# Nanobody design against a NifU C-terminal domain protein

The target was a NIF system FeS cluster assembly protein containing a NifU C-terminal domain, and the sequence used may be only part of it.

Target sequence: MEQMVDDITDMYRSQIRLQMNEEASRRLQEVIDPREDARVLALSLVQLVGGSDFEVGGEMIHPDLVPALMARLGEVRAALTSHEGSITVREARIDGSTIHLVVGLDGACVACGAAPGTLSGIQNDLLADSAIQTVQFDEGILEHFDGIVRDFMIEKSGVTFC

The site was mostly helical, bordered by loops, and mixed hydrophobic with charged side chains. The binder was a 120-residue nanobody that approached it with all three CDRs.

Starting nanobody: EVQLVESGGGLVQPGGSLRLSCAASGFTVSKYNMAWFRQAPGKEREFVAESTRGGSTEYGASVVGRFTMSRDDSKNTVYLQMNSLRAEDTAVYYCAAIRYDFLFDRTFYWGQGTLVTVSS

All structures and effects on binding described here came from computational prediction, not from experiment. Numbering runs sequentially along each chain rather than following an antibody scheme. Each candidate was built from the current lead, initially the starting nanobody, and compared with it.

## 1. K31->T/Y100->H/L103->I

This candidate ranked far worse, and the model could not place it reliably. In CDR1, K31 had hydrogen-bonded to the backbone of target L127 and I132. In CDR3, Y100 had rested against target F152 and S157, and L103 against target I16. Threonine lacks lysine's reach, histidine is smaller than tyrosine, and isoleucine branches closer to the backbone than leucine. Any of these could have mattered.

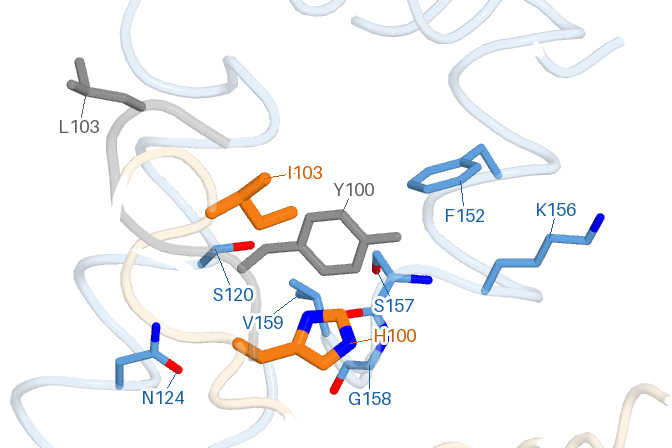
L103->I and Y100->H laid onto the earlier pose near target N124, F152 and S157, with old side chains gray, new ones orange and target residues blue. The close-ups each come from a single predicted structure, whose polar contacts are dashed; the text follows the consensus of the predictions, so the two can differ.

## 2. F104->M

Predicted affinity rose with this CDR3 replacement, and it became the current lead. Methionine kept phenylalanine's contacts with target T9, P116, G117 and F152, and a backbone hydrogen bond to target R13 appeared. A flexible hydrophobic chain may have fitted this patch more comfortably than a rigid ring. The gain came even though binder N33 and S56 lost hydrogen bonds to the backbone of target S157 and E155, respectively.

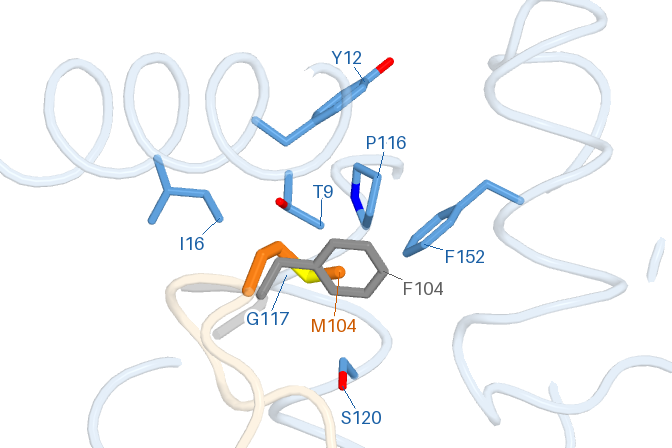
F104->M beside target T9, P116, G117 and F152.

## 3. L103->Y

The tyrosine candidate was predicted to bind more tightly and took over as the current lead, retaining M104. Like leucine, tyrosine touched target I16 and made a backbone hydrogen bond to target R13. It also lay against target E75 and hydrogen-bonded to it, while binder D105 settled against target R13. A ring tipped with a hydroxyl probably suited this spot, where hydrophobic surface adjoins an acid.

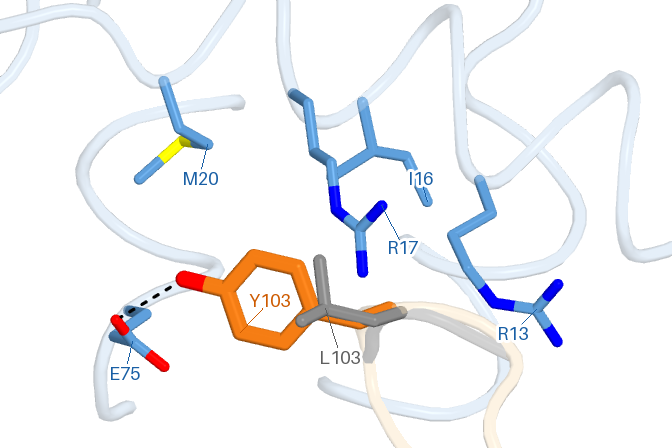
L103->Y among target R13, I16, R17 and E75.

## 4. N33->S

Predicted affinity fell, so the current lead kept N33. This CDR1 asparagine had hydrogen-bonded to the backbone of target K156, whereas the shorter serine only grazed target G158. Binder Y100 also lost contact with target T9. New contacts, from binder M104 to target Y12 and binder D105 to target R17, apparently did not compensate in this background.

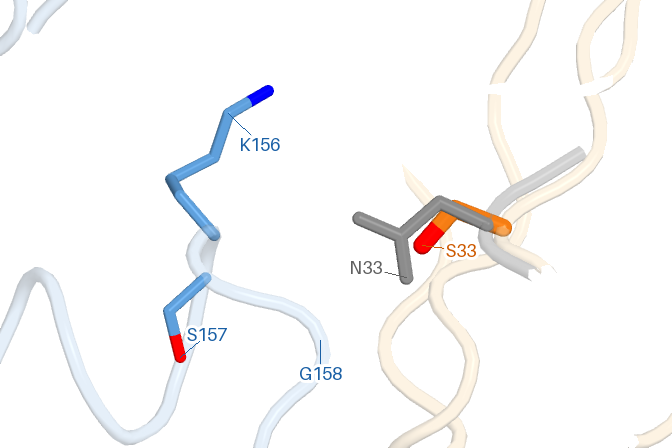
N33->S next to target K156, S157 and G158.

## 5. G54->Y

Tyrosine at this CDR2 position ranked far worse and was dropped. Glycine had only brushed target T160, and the candidate gave no dependable complex. The ring may have lacked room, or the loop may have needed a backbone shape that glycine adopts more easily.

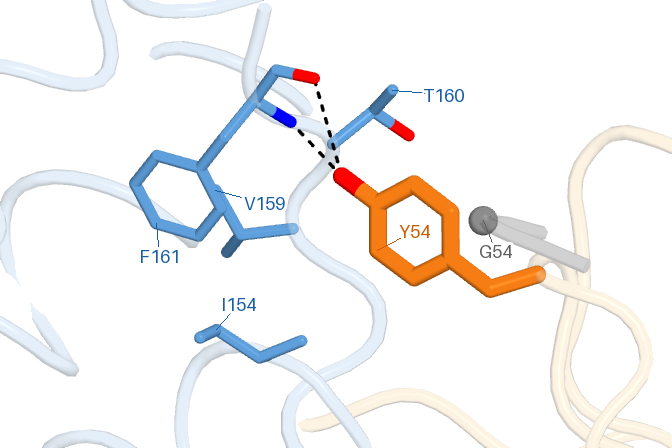
G54->Y near target I154, V159, T160 and F161.

## 6. R99->Y

Predicted affinity fell sharply, leaving the current lead unchanged. R99, in CDR3, had leaned on target N124, and with tyrosine the binding geometry became uncertain. That modest contact hardly explains so large a loss, although arginine's charge or flexibility may have supported the loop.

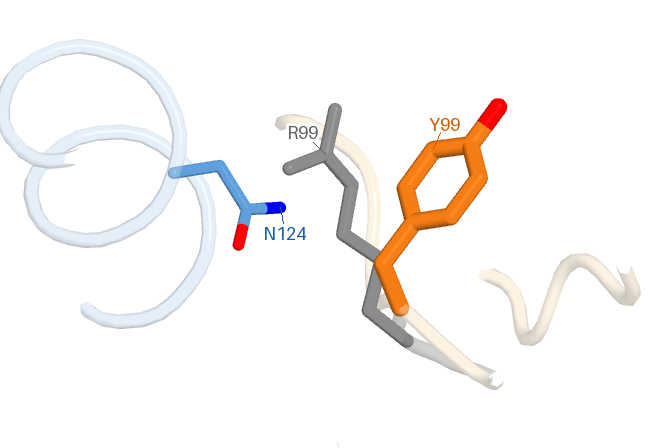
R99->Y laid onto the earlier pose beside target N124.

## 7. Y100->W

This candidate ranked about level with the current lead and was not adopted. Tryptophan preserved the contacts with target T9, F152 and S157 and the backbone hydrogen bond to target N124. It also reached target V5 and hydrogen-bonded to the backbone of target K156, while binder N33 bonded to the backbone of target S157. The position evidently had room for a larger aromatic, but the extra contacts brought no predicted benefit.

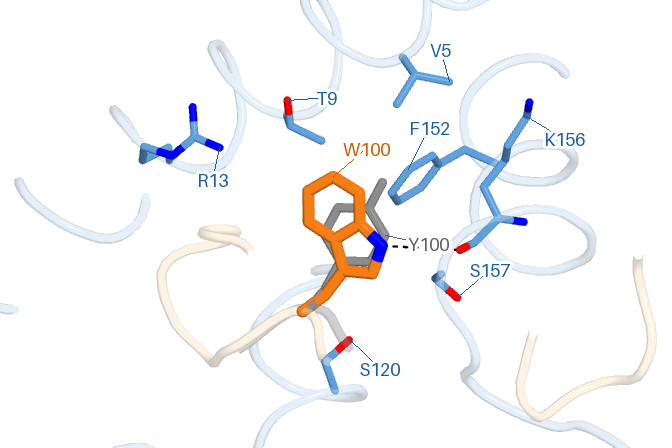
Y100->W with target V5, T9, F152, K156 and S157.

## 8. E58->D/Y100->D/F102->W

Together these replacements ranked far worse, with no trustworthy placement on the target. E58, in CDR2, had formed a salt bridge with target K156, which the shorter aspartate might not reach. Aspartate at 100 put a charge where a ring had met target F152. Tryptophan may have crowded the pocket that held F102, lined by target I16, M20, E75, V76, A79, G117 and T118. These effects could not be separated.

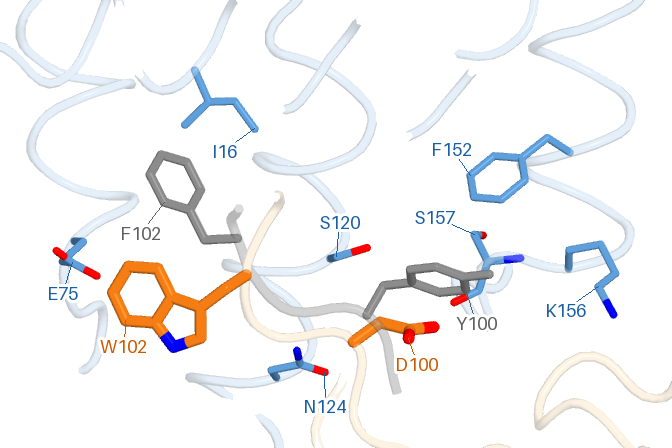
F102->W and Y100->D laid onto the earlier pose near target I16, E75, N124 and F152.

## 9. Y100->L/Y103->R/D105->G

The candidate was predicted to bind much more weakly and was set aside. No reliable complex emerged. It had given up the rings at 100 and 103, along with the salt bridge from D105 to target R13. Arginine could in principle pair with target E75, but might also be repelled by target R13 and R17. No individual replacement could be blamed.

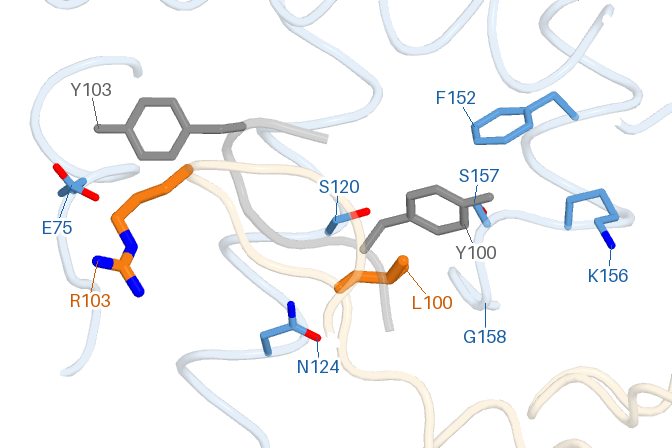
Y103->R and Y100->L laid onto the earlier pose near target E75, N124 and F152.

## 10. S56->L/E58->L/Y103->F

This combination ranked far below the current lead, and its position on the target was unresolved. In CDR2, leucines displaced S56, which had touched target E155, and E58, the partner of target K156. Phenylalanine lacked the hydroxyl suited to bonding with target E75. Removing polar groups opposite charged target residues plausibly hurt, though each share was unknown.

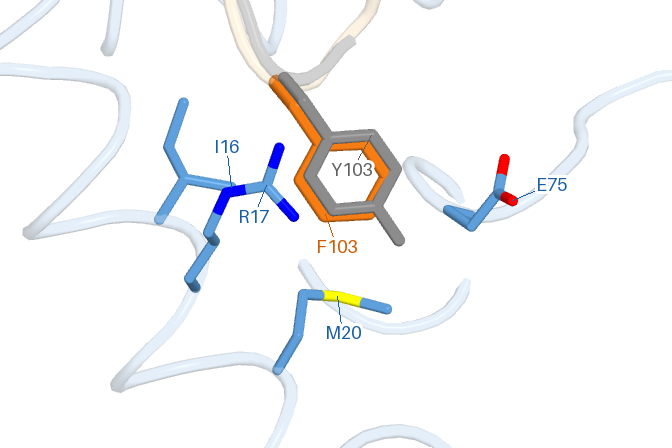
Y103->F beside target I16, R17, M20 and E75.

## 11. S56->R/Y103->E/M104->L

Predicted affinity dropped steeply, and the current lead stood. The model found no convincing arrangement. Glutamate at 103 would have faced the like-charged target E75, branched leucine may have fitted the M104 patch poorly, and arginine at 56 would have approached target K156 as well as E155. None was tested alone.

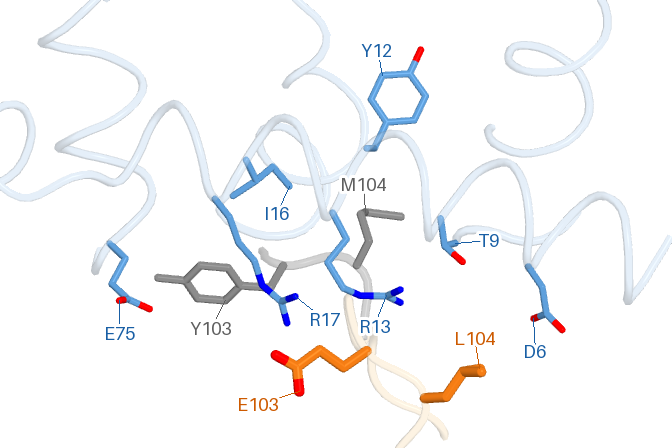
M104->L and Y103->E laid onto the earlier pose near target T9, R13, I16 and E75.

## 12. F102->R

Arginine ranked far worse and was not kept. Phenylalanine had filled the largely nonpolar pocket around target I16, M20, V76 and A79, and the candidate could not be placed with confidence. Burying a charge there was probably costly, even with target E75 nearby.

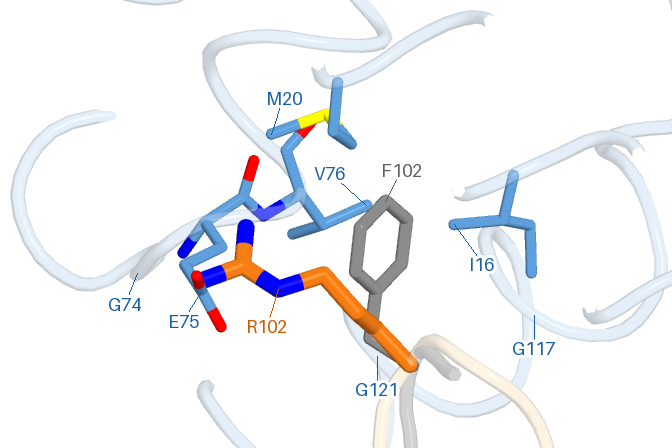
F102->R laid onto the earlier pose among target I16, M20, E75 and V76.

## 13. N33->S/T52->I/D105->E

Predicted affinity rose, and all three replacements entered the current lead, joining Y103 and M104. The longer glutamate at 105 kept the salt bridge to target R13 and added one to target R17. In CDR2, isoleucine lay against target K156 as threonine had, offering more nonpolar surface to the lysine's carbon chain.

S33 again only grazed target G158, and contacts from binder R53 to target L127 and binder S56 to target E155 disappeared. Since N33->S alone had ranked worse, the other replacements probably outweighed it or changed its effect.

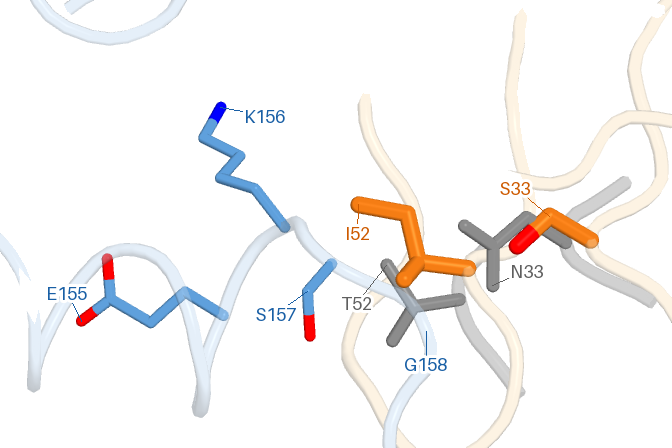
T52->I and N33->S near target E155, K156, S157 and G158.

## 14. F108->Y

The ranking was essentially unchanged, and the current lead kept F108. Neither ring at this CDR3 position made lasting contact with the target, so the added hydroxyl presumably had no partner there.

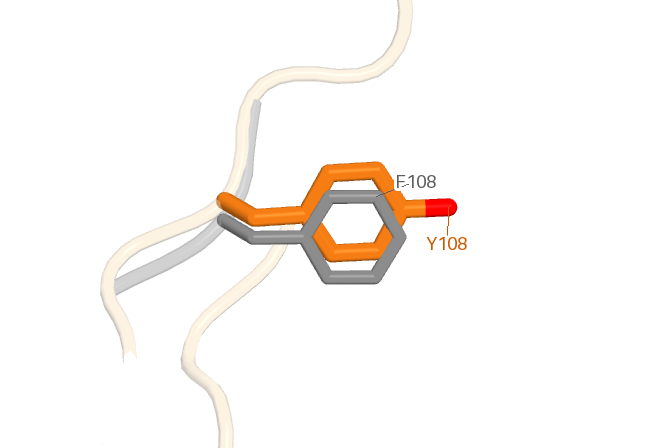
F108->Y, with no target residue close enough to be drawn.

## 15. I52->T

Restoring threonine ranked worse, so I52 stayed. Isoleucine had pressed against target K156, whereas threonine only skimmed target E155 and K156. This reversal isolated a contribution from I52 in this background, probably hydrophobic contact. It left the separate value of E105 unmeasured.

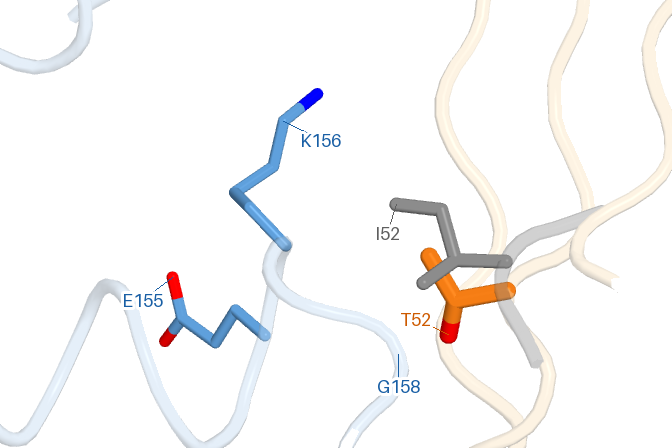
I52->T beside target E155, K156 and G158.

## The final design and what the target favors

The best design overall was candidate 13, which differed from the start by N33->S/T52->I/L103->Y/F104->M/D105->E. It ranked far better than the starting nanobody, and its interface was predicted with confidence.

Final nanobody: EVQLVESGGGLVQPGGSLRLSCAASGFTVSKYSMAWFRQAPGKEREFVAESIRGGSTEYGASVVGRFTMSRDDSKNTVYLQMNSLRAEDTAVYYCAAIRYDFYMERTFYWGQGTLVTVSS

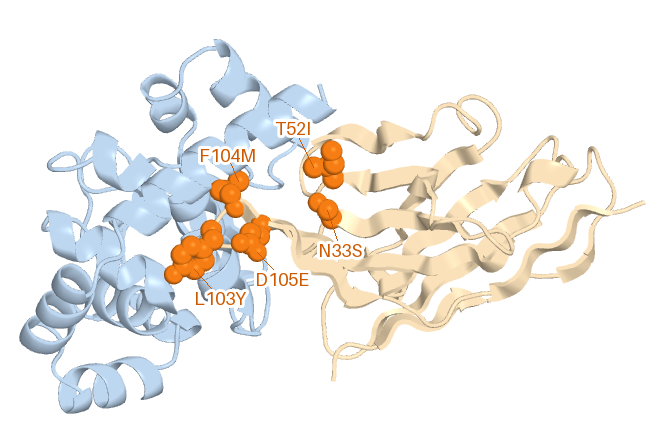
The whole final complex, with the target pale blue, the binder pale orange and side chains that differ from the start as orange spheres.

The predictions favored an interface centered on CDR3. They supported a large aromatic, tyrosine or tryptophan, at 100 against target F152, and phenylalanine at 102 in the pocket around target I16 and M20. Tyrosine at 103 spanned target I16 and E75, and flexible methionine at 104 covered target T9, P116, G117 and F152. An acid at 105 complemented target R13 and R17, although glutamate's advantage over aspartate was not isolated.

Outside CDR3, the predictions favored hydrophobic isoleucine at 52 against target K156, which also paired with binder E58. Binder K31 bonded to the backbone of target L127, D129 and I132, and binder R53 to that of target G158. K31 and E58 were changed only in combinations and R53 never, so their importance rests mainly on modelled contacts.

The predictions argued against arginine at 102, tyrosine in place of G54 or R99, and serine at 33 on its own. Every combination that put a smaller residue at 100 or replaced Y103 also ranked far worse, which suggests keeping both rings.